# Editing a minibinder against a nucleotidyl transferase domain protein

The target was a polymerase nucleotidyl transferase domain-containing protein from Pseudomonadota, possibly a single domain of it: MDKDLVIAKLREHQDELRAAGAEHVSIFGSVARGEATEGSDLDLLVTFSEPVTRSGLGFIGAMSDLKALVDGITGAQSVDIVPGPVTPRSARGERLHRNIERDRADAY

The starting design was an 83-residue minibinder: SYGARILRRFDDLKETLKEIFKGDDSPEARRVLRMTRVARKYVRDMYYDEEEDEEDEEEPYGPRDMLRDALAFARETRRRLNQ

This is the structural model for those sequences.
């Protein structure tokens, strides 16, 4: 999966993604590093709008619906949504934060 | 650990929902299962290595809240399908 093609598709559909609550979208991981293979996940860092994040069940639903929407837009085999900002609460969270900041490429 | 116990509860919920919605390909059934997977991944990514009893009660939305909401949604969906 090509980094620039994915970013272009996300930008092309940004009005739809914003309407779903995704105010900012970046990619990270192997796609962002240019190391993706056919089976690679597409990893997104997403900043959701405040009304979405204040709505408990709505927040889970928004992440789920966004995953499905991006699956359709990009044709990726697996899309992983990480809601931002990443506030590390564990060693795993700290590693995730470092990996994201090292690799991220903003779509919008 | 506390994180591992929460993740196991998500796994138990997932298996229960798979049985409840066995053979059901509706968009609603697919969404419930997807929401459960998304919530579990978020908890694992953010909270897995937290110490037992260290969940911050001051947080506006955390792992307990996600599990509570997933269970509530599953119960409502089951109720609708049993009508």
């Amino acid at each position: 999966m090509d980094k620039d093609l994915v970013i272009a598709k996300l930008r092309e559909h940004q009005d739809e993604l914003r309407a779903a609550g995704a105010e900012h979208v970046s990619i990270f991981g192997s796609v962002a590093r240019g190391e993706a293979t056919e089976g690679s996940d597409l990893d997104l860092l997403v900043t959701f709008s405040e009304p979405v994040t204040r709505s408990g069940l709505g927040f889970i639903g928004a992440m789920s619906d966004l995953k499905a929407l991006v699956d359709g837009i990009t044709g990726a085999q697996s899309v992983d949504i990480v809601p931002g900002p990443v506030t590390p609460r564990s060693a795993r969270g700290e590693r995730l934060h470092r990996n994201i900041e090292r690799d991220r490429a903003d779509a919008y | 650990s506390y994180g591992a116990r929460i993740l196991r509860r998500f796994d138990d919920l997932k298996e229960t929902l798979k049985e409840i919605f066995k053979g059901d390909d509706s968009p609603e059934a697919r969404r419930v299962l997807r929401m459960t997977r998304v919530a579990r991944k978020y908890v694992r990514d953010m909270y897995y290595d937290e110490e037992e009893d260290e969940e911050d009660e001051e947080e506006p939305y955390g792992p307990r809240d996600m599990l509570r909401d997933a269970l509530a949604f599953a119960r409502e969906t089951r109720r609708r399908l049993n009508q």

The target site included a helical stretch with hydrophobic L57, F59, I60 and M63 followed by polar S64, D65 and K67. Beside it lay a patch formed by D80, P83, V86, R89, R92 and L96. The binder faced this surface with helix 2, helix 3 and the loop between them.

All structures and binding outcomes here were computed, and none was measured in an experiment. Each mutant was compared with the template, meaning the best design up to that point, and edits always refer to the binder.

## Mutant 1: R34Y + A39V

R34Y + A39V was predicted to make the binder less potent than the template. Binder R34 had hydrogen-bonded to target S64, rested against K67 and formed a salt bridge with D65, while binder A39 touched target I60. Tyrosine lacks the positive charge and valine needs more room, so either edit could have hurt. The mutant could not be placed reliably on the target, leaving its new contacts unknown.

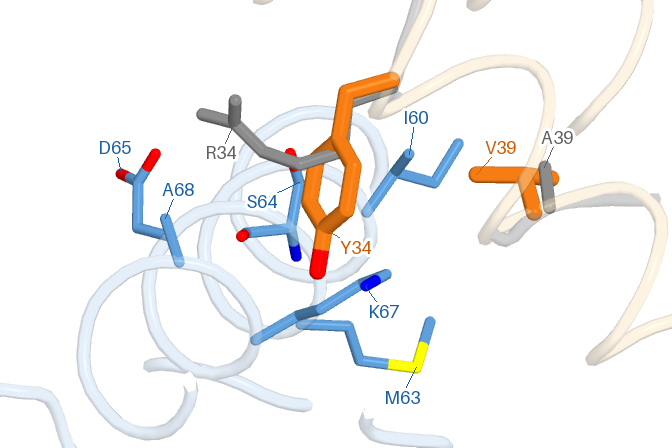
R34Y + A39V laid onto the template's pose near target I60, S64, D65 and K67, with old side chains gray, new ones orange and target residues blue. Each close-up shows one of several predicted models, with close polar atoms joined by dashes; the text counts only contacts that most of the models share.

## Mutant 2: R31V

With R31V in place, modelled engagement was worse than the template's. Binder R31, on helix 2, had formed a salt bridge with target D65, which a short, neutral valine cannot do. That was the likely cost, although no dependable structure of the complex emerged.

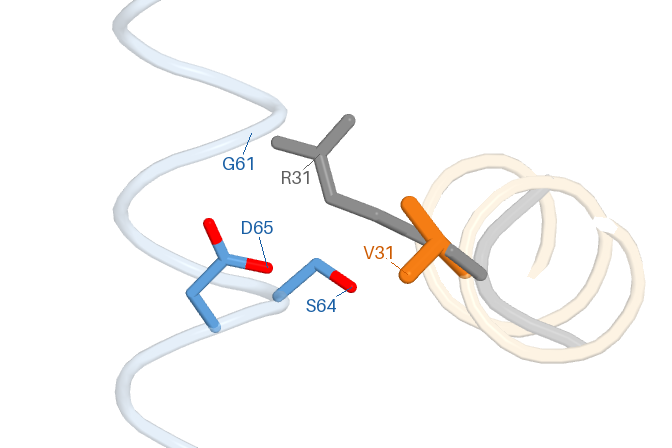
R31V laid onto the template's pose beside target G61, S64 and D65.

## Mutant 3: D53E

D53E gave a binder predicted to be on par with the template. Neither acid at this loop position kept a lasting contact with the target, and the edit was not carried forward.

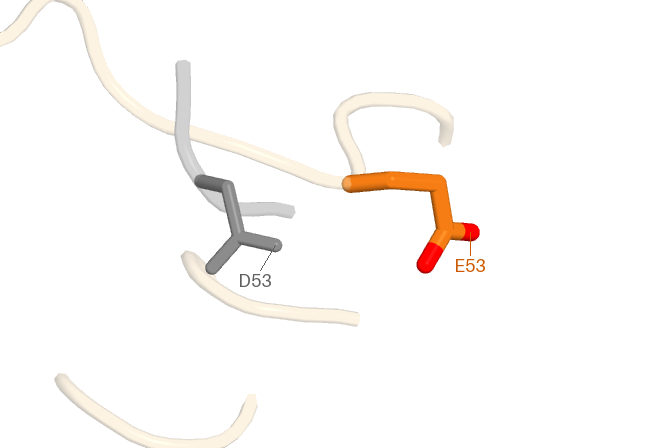
D53E, with the old binder laid onto the new pose and no target residue close enough to draw.

## Mutant 4: D45E + F73I

D45E + F73I lowered predicted potency relative to the template. Binder D45 had paired with target R92 and touched L96, while binder F73, on helix 3, lay against target L57. A longer acid might have misaligned the salt bridge, or isoleucine might have fallen short of the leucine. The mutant's placement was too uncertain to tell.

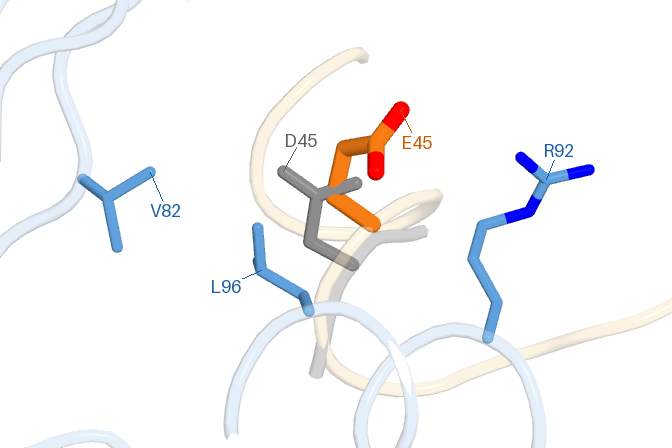
D45E near target V82, R92 and L96.

## Mutant 5: R44E + D56A

With R44E + D56A in place, predicted engagement was far better, and this mutant became the template. On helix 2, binder R44 had held a positive charge close to target R92. E44 replaced that repulsion with a salt bridge and added a backbone hydrogen bond, although binder K41 now sat near target R92 and binder R34 lost its bridge to target D65.

Binder loop position 56 had no persistent target contact before or after. The charge reversal offered the more visible explanation, but the edits came together, so neither could claim the gain alone.

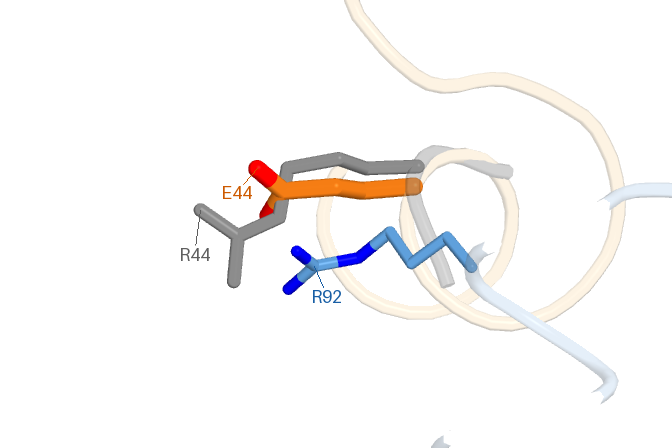
R44E beside target R92.

## Mutant 6: E44R + F73Y

E44R + F73Y left expected binding level with the template and was not adopted. Binder R44 again faced the like charge of target R92, Y73 preserved the aromatic contact with target L57, and binder Y42 picked up target I60. Either tyrosine offset a loss at position 44, or that charge mattered less than mutant 5 suggested.

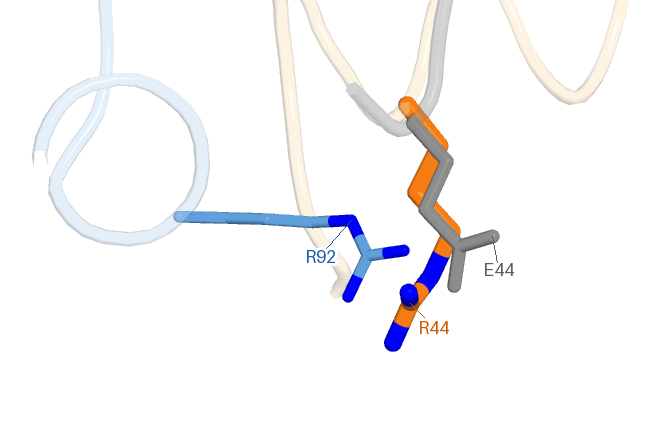
E44R beside target R92.

## Mutant 7: D69F + F73L

D69F + F73L made the binder far less potent than the template in the prediction. On helix 3, F69 reached target G56 and I60 as well as L57, which the aspartate had already touched. Binder L73, however, only grazed target L57, and binder E44 lost its salt bridge. The broader contact at 69 apparently did not compensate, and may itself have disturbed the fit.

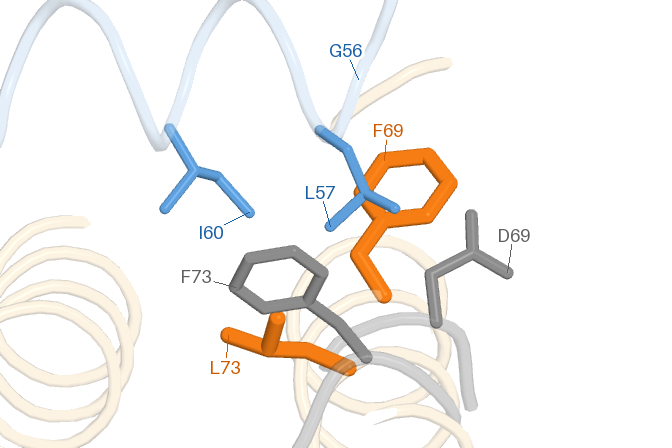
D69F + F73L near target G56, L57 and I60.

## Mutant 8: F73S

With F73S alone, computed engagement was far worse than the template's. Serine hardly reached target L57, against which the ring had rested. Binder Y61 also lost its hydrogen bond to that leucine's backbone, and binder M46 came away from target P83. This pointed to a need for a large side chain at 73, probably an aromatic one.

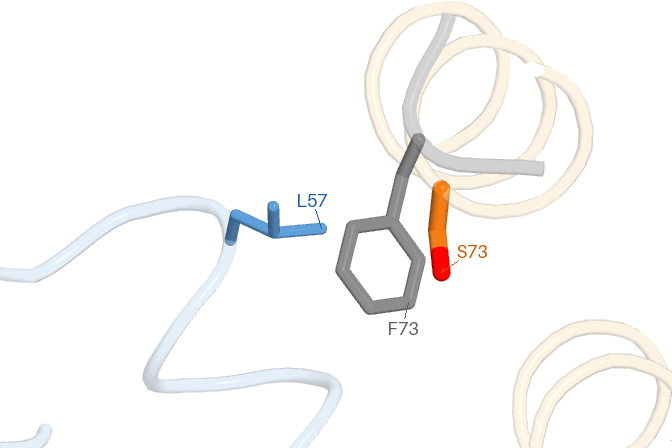
F73S beside target L57.

## Mutant 9: M66H

M66H yielded a far poorer predicted binder than the template. In the starting design, this helix 3 methionine had leaned on target I60. Histidine is more polar and less flexible, so it plausibly suited that greasy spot badly, but there was no trustworthy pose to confirm this.

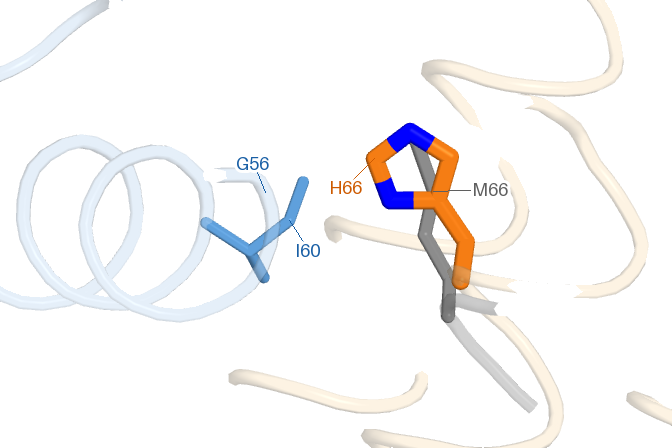
M66H near target G56 and I60.

## Mutant 10: Y42I + E59W

Y42I + E59W cut predicted potency far below the template's. Binder Y42 had spanned target F59, M63 and P83, whereas isoleucine reached only M63. In the binder loop, W59 still touched target R89 but could not keep the glutamate's salt bridge. Binder D45 also lost its bridge to target R92, so poorer packing and lost charge pairing could both have contributed.

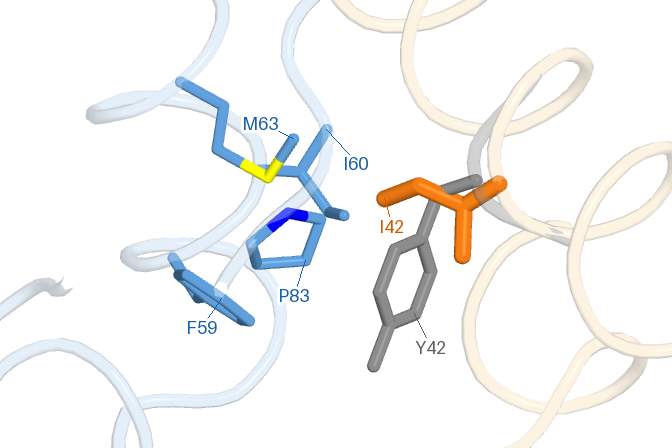
Y42I among target F59, I60, M63 and P83.

## Mutant 11: R31K

With R31K in place, the target was engaged far worse in the model than by the template. Lysine kept the salt bridge to target D65, so the local contacts did not explain the drop. Farther away, binder M46 lost target P83 and binder Y61 lost its hydrogen bond to target L57. Arginine's reach and broad guanidinium group may have helped set the binder's position.

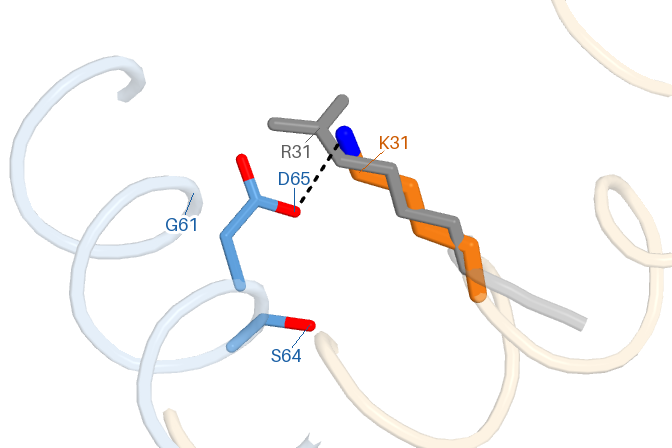
R31K near target G61, S64 and D65.

## Mutant 12: A70L

A70L produced a better predicted binder and was carried forward into the template. Alanine on helix 3 had scarcely brushed target L57, while leucine settled against it. Binder M35 also gained contact with target I60, and binder Y48 with target R92. The larger side chain probably filled spare room beside the hydrophobic patch.

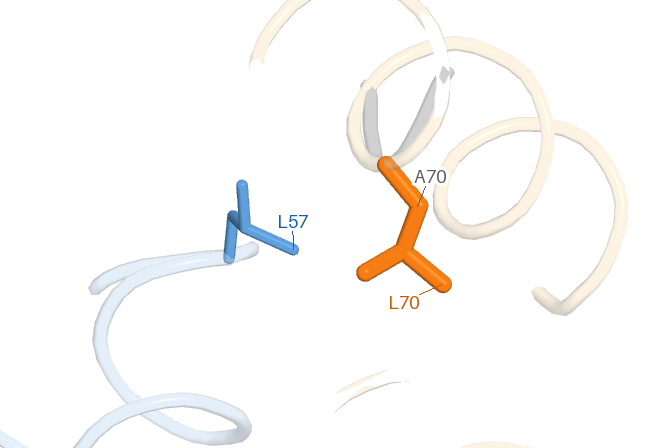
A70L beside target L57.

## Mutant 13: V38I + E44R

V38I + E44R was predicted to leave potency about equal, so the template stayed. Binder I38 kept valine's contacts with target M63 and S64 and added K67. Binder R44 gave up the backbone hydrogen bond to target R92 and brought like charges together again. As in mutant 6, the reversal was tolerated, though the accompanying edit might have masked a cost.

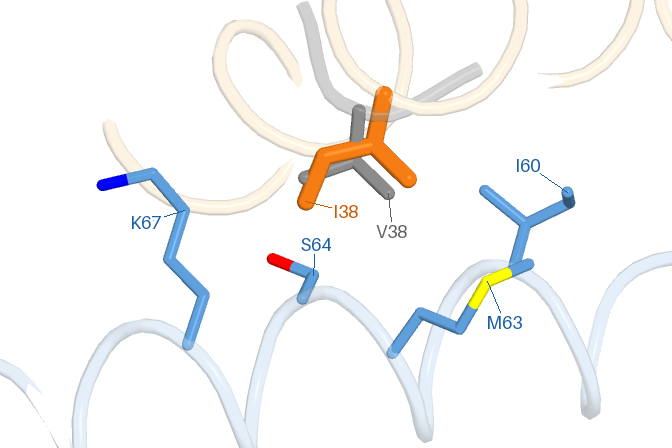
V38I among target I60, M63, S64 and K67.

## Mutant 14: D53E

With D53E on the updated template, modelled engagement was about as good as without it. The loop residue again made no stable target contact in either form, and the edit was left out.

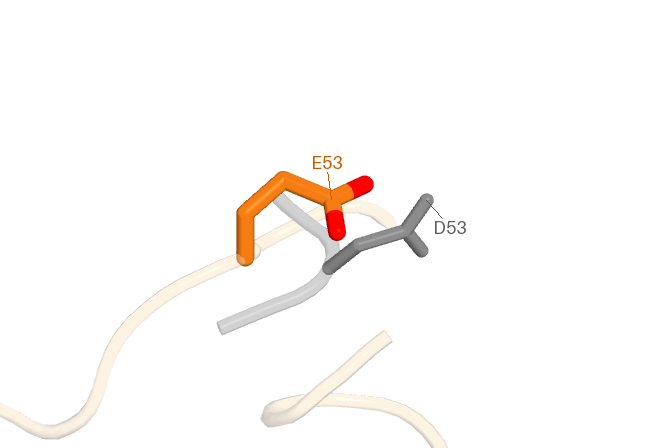
D53E, with no target residue near enough to show.

## Mutant 15: V38S

V38S gave a binder expected to be poorer than the template. Serine retained target S64 but lost M63, and nearby binder R34 lost both its hydrogen bonding to target S64 and its contact with K67. Valine's nonpolar bulk seemed to cover the methionine and help position the arginine one helical turn away.

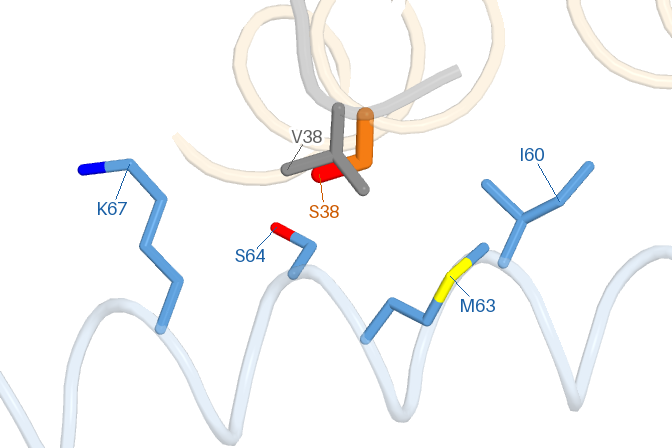
V38S among target I60, M63, S64 and K67.

## Mutant 16: M35I + D45W

M35I + D45W left predicted potency far below the template's. Binder M35 had stretched across target L57, I60, G61 and S64, while isoleucine kept only I60 and G61. Binder W45 lay against target D80, V82 and L96 but gave up the salt bridge to R92. Even a new bridge from binder K41 to target D80 did not rescue the pair, and either edit could have been responsible.

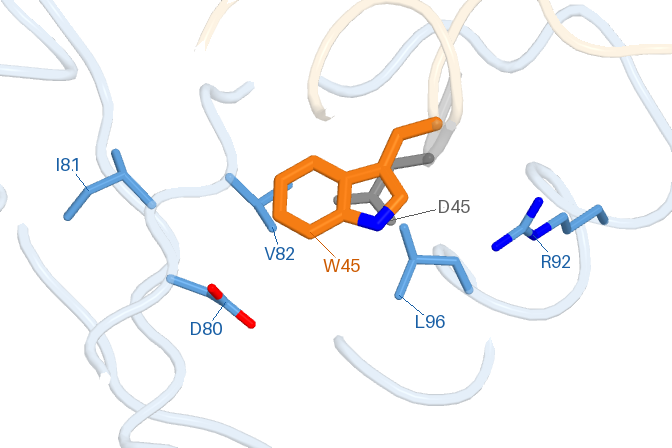
D45W near target D80, V82, R92 and L96.

## The final design and what the target wants

The best design overall was mutant 12, carrying R44E + D56A + A70L, and it was predicted to bind far better than the start.

Its sequence was: SYGARILRRFDDLKETLKEIFKGDDSPEARRVLRMTRVARKYVEDMYYDEEEDEEAEEEPYGPRDMLRDLLAFARETRRRLNQ

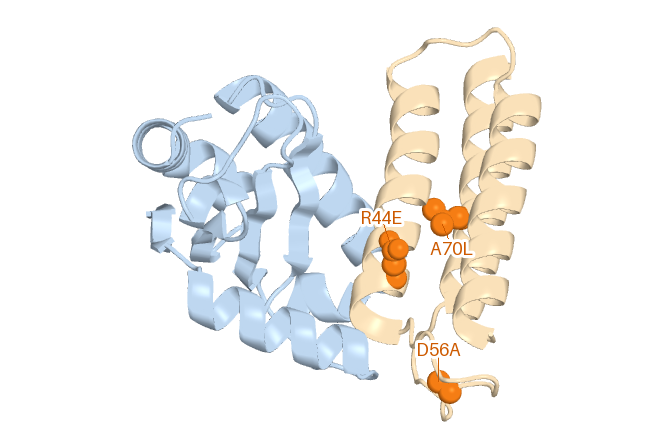
The final complex, with the target pale blue, the binder pale orange and side chains that differ from the start as orange spheres.

The predictions favored hydrophobic cover over target L57, I60 and M63. On binder helix 3, that meant methionine at 66, leucine at 70 and an aromatic ring at 73. On helix 2, it meant valine or possibly isoleucine at 38. Binder M35, A39 and Y42 also covered this surface, though they were changed only in paired edits.

Around that patch, the predictions favored arginine specifically at binder 31, facing target D65. Paired edits gave more tentative support to binder R34 against target S64, binder D45 against target R92, and binder E59 against target R89. Binder E44 and A56 were favored together, but glutamate at 44 was never shown to be essential.

The edits to avoid, by these predictions, were small or polar replacements in the hydrophobic patch and bulky aromatics in place of interface acids, the latter seen only in pairs. Preserving a charge did not guarantee preserving predicted binding, and lengthening the acid at binder 53, away from the target, gained nothing.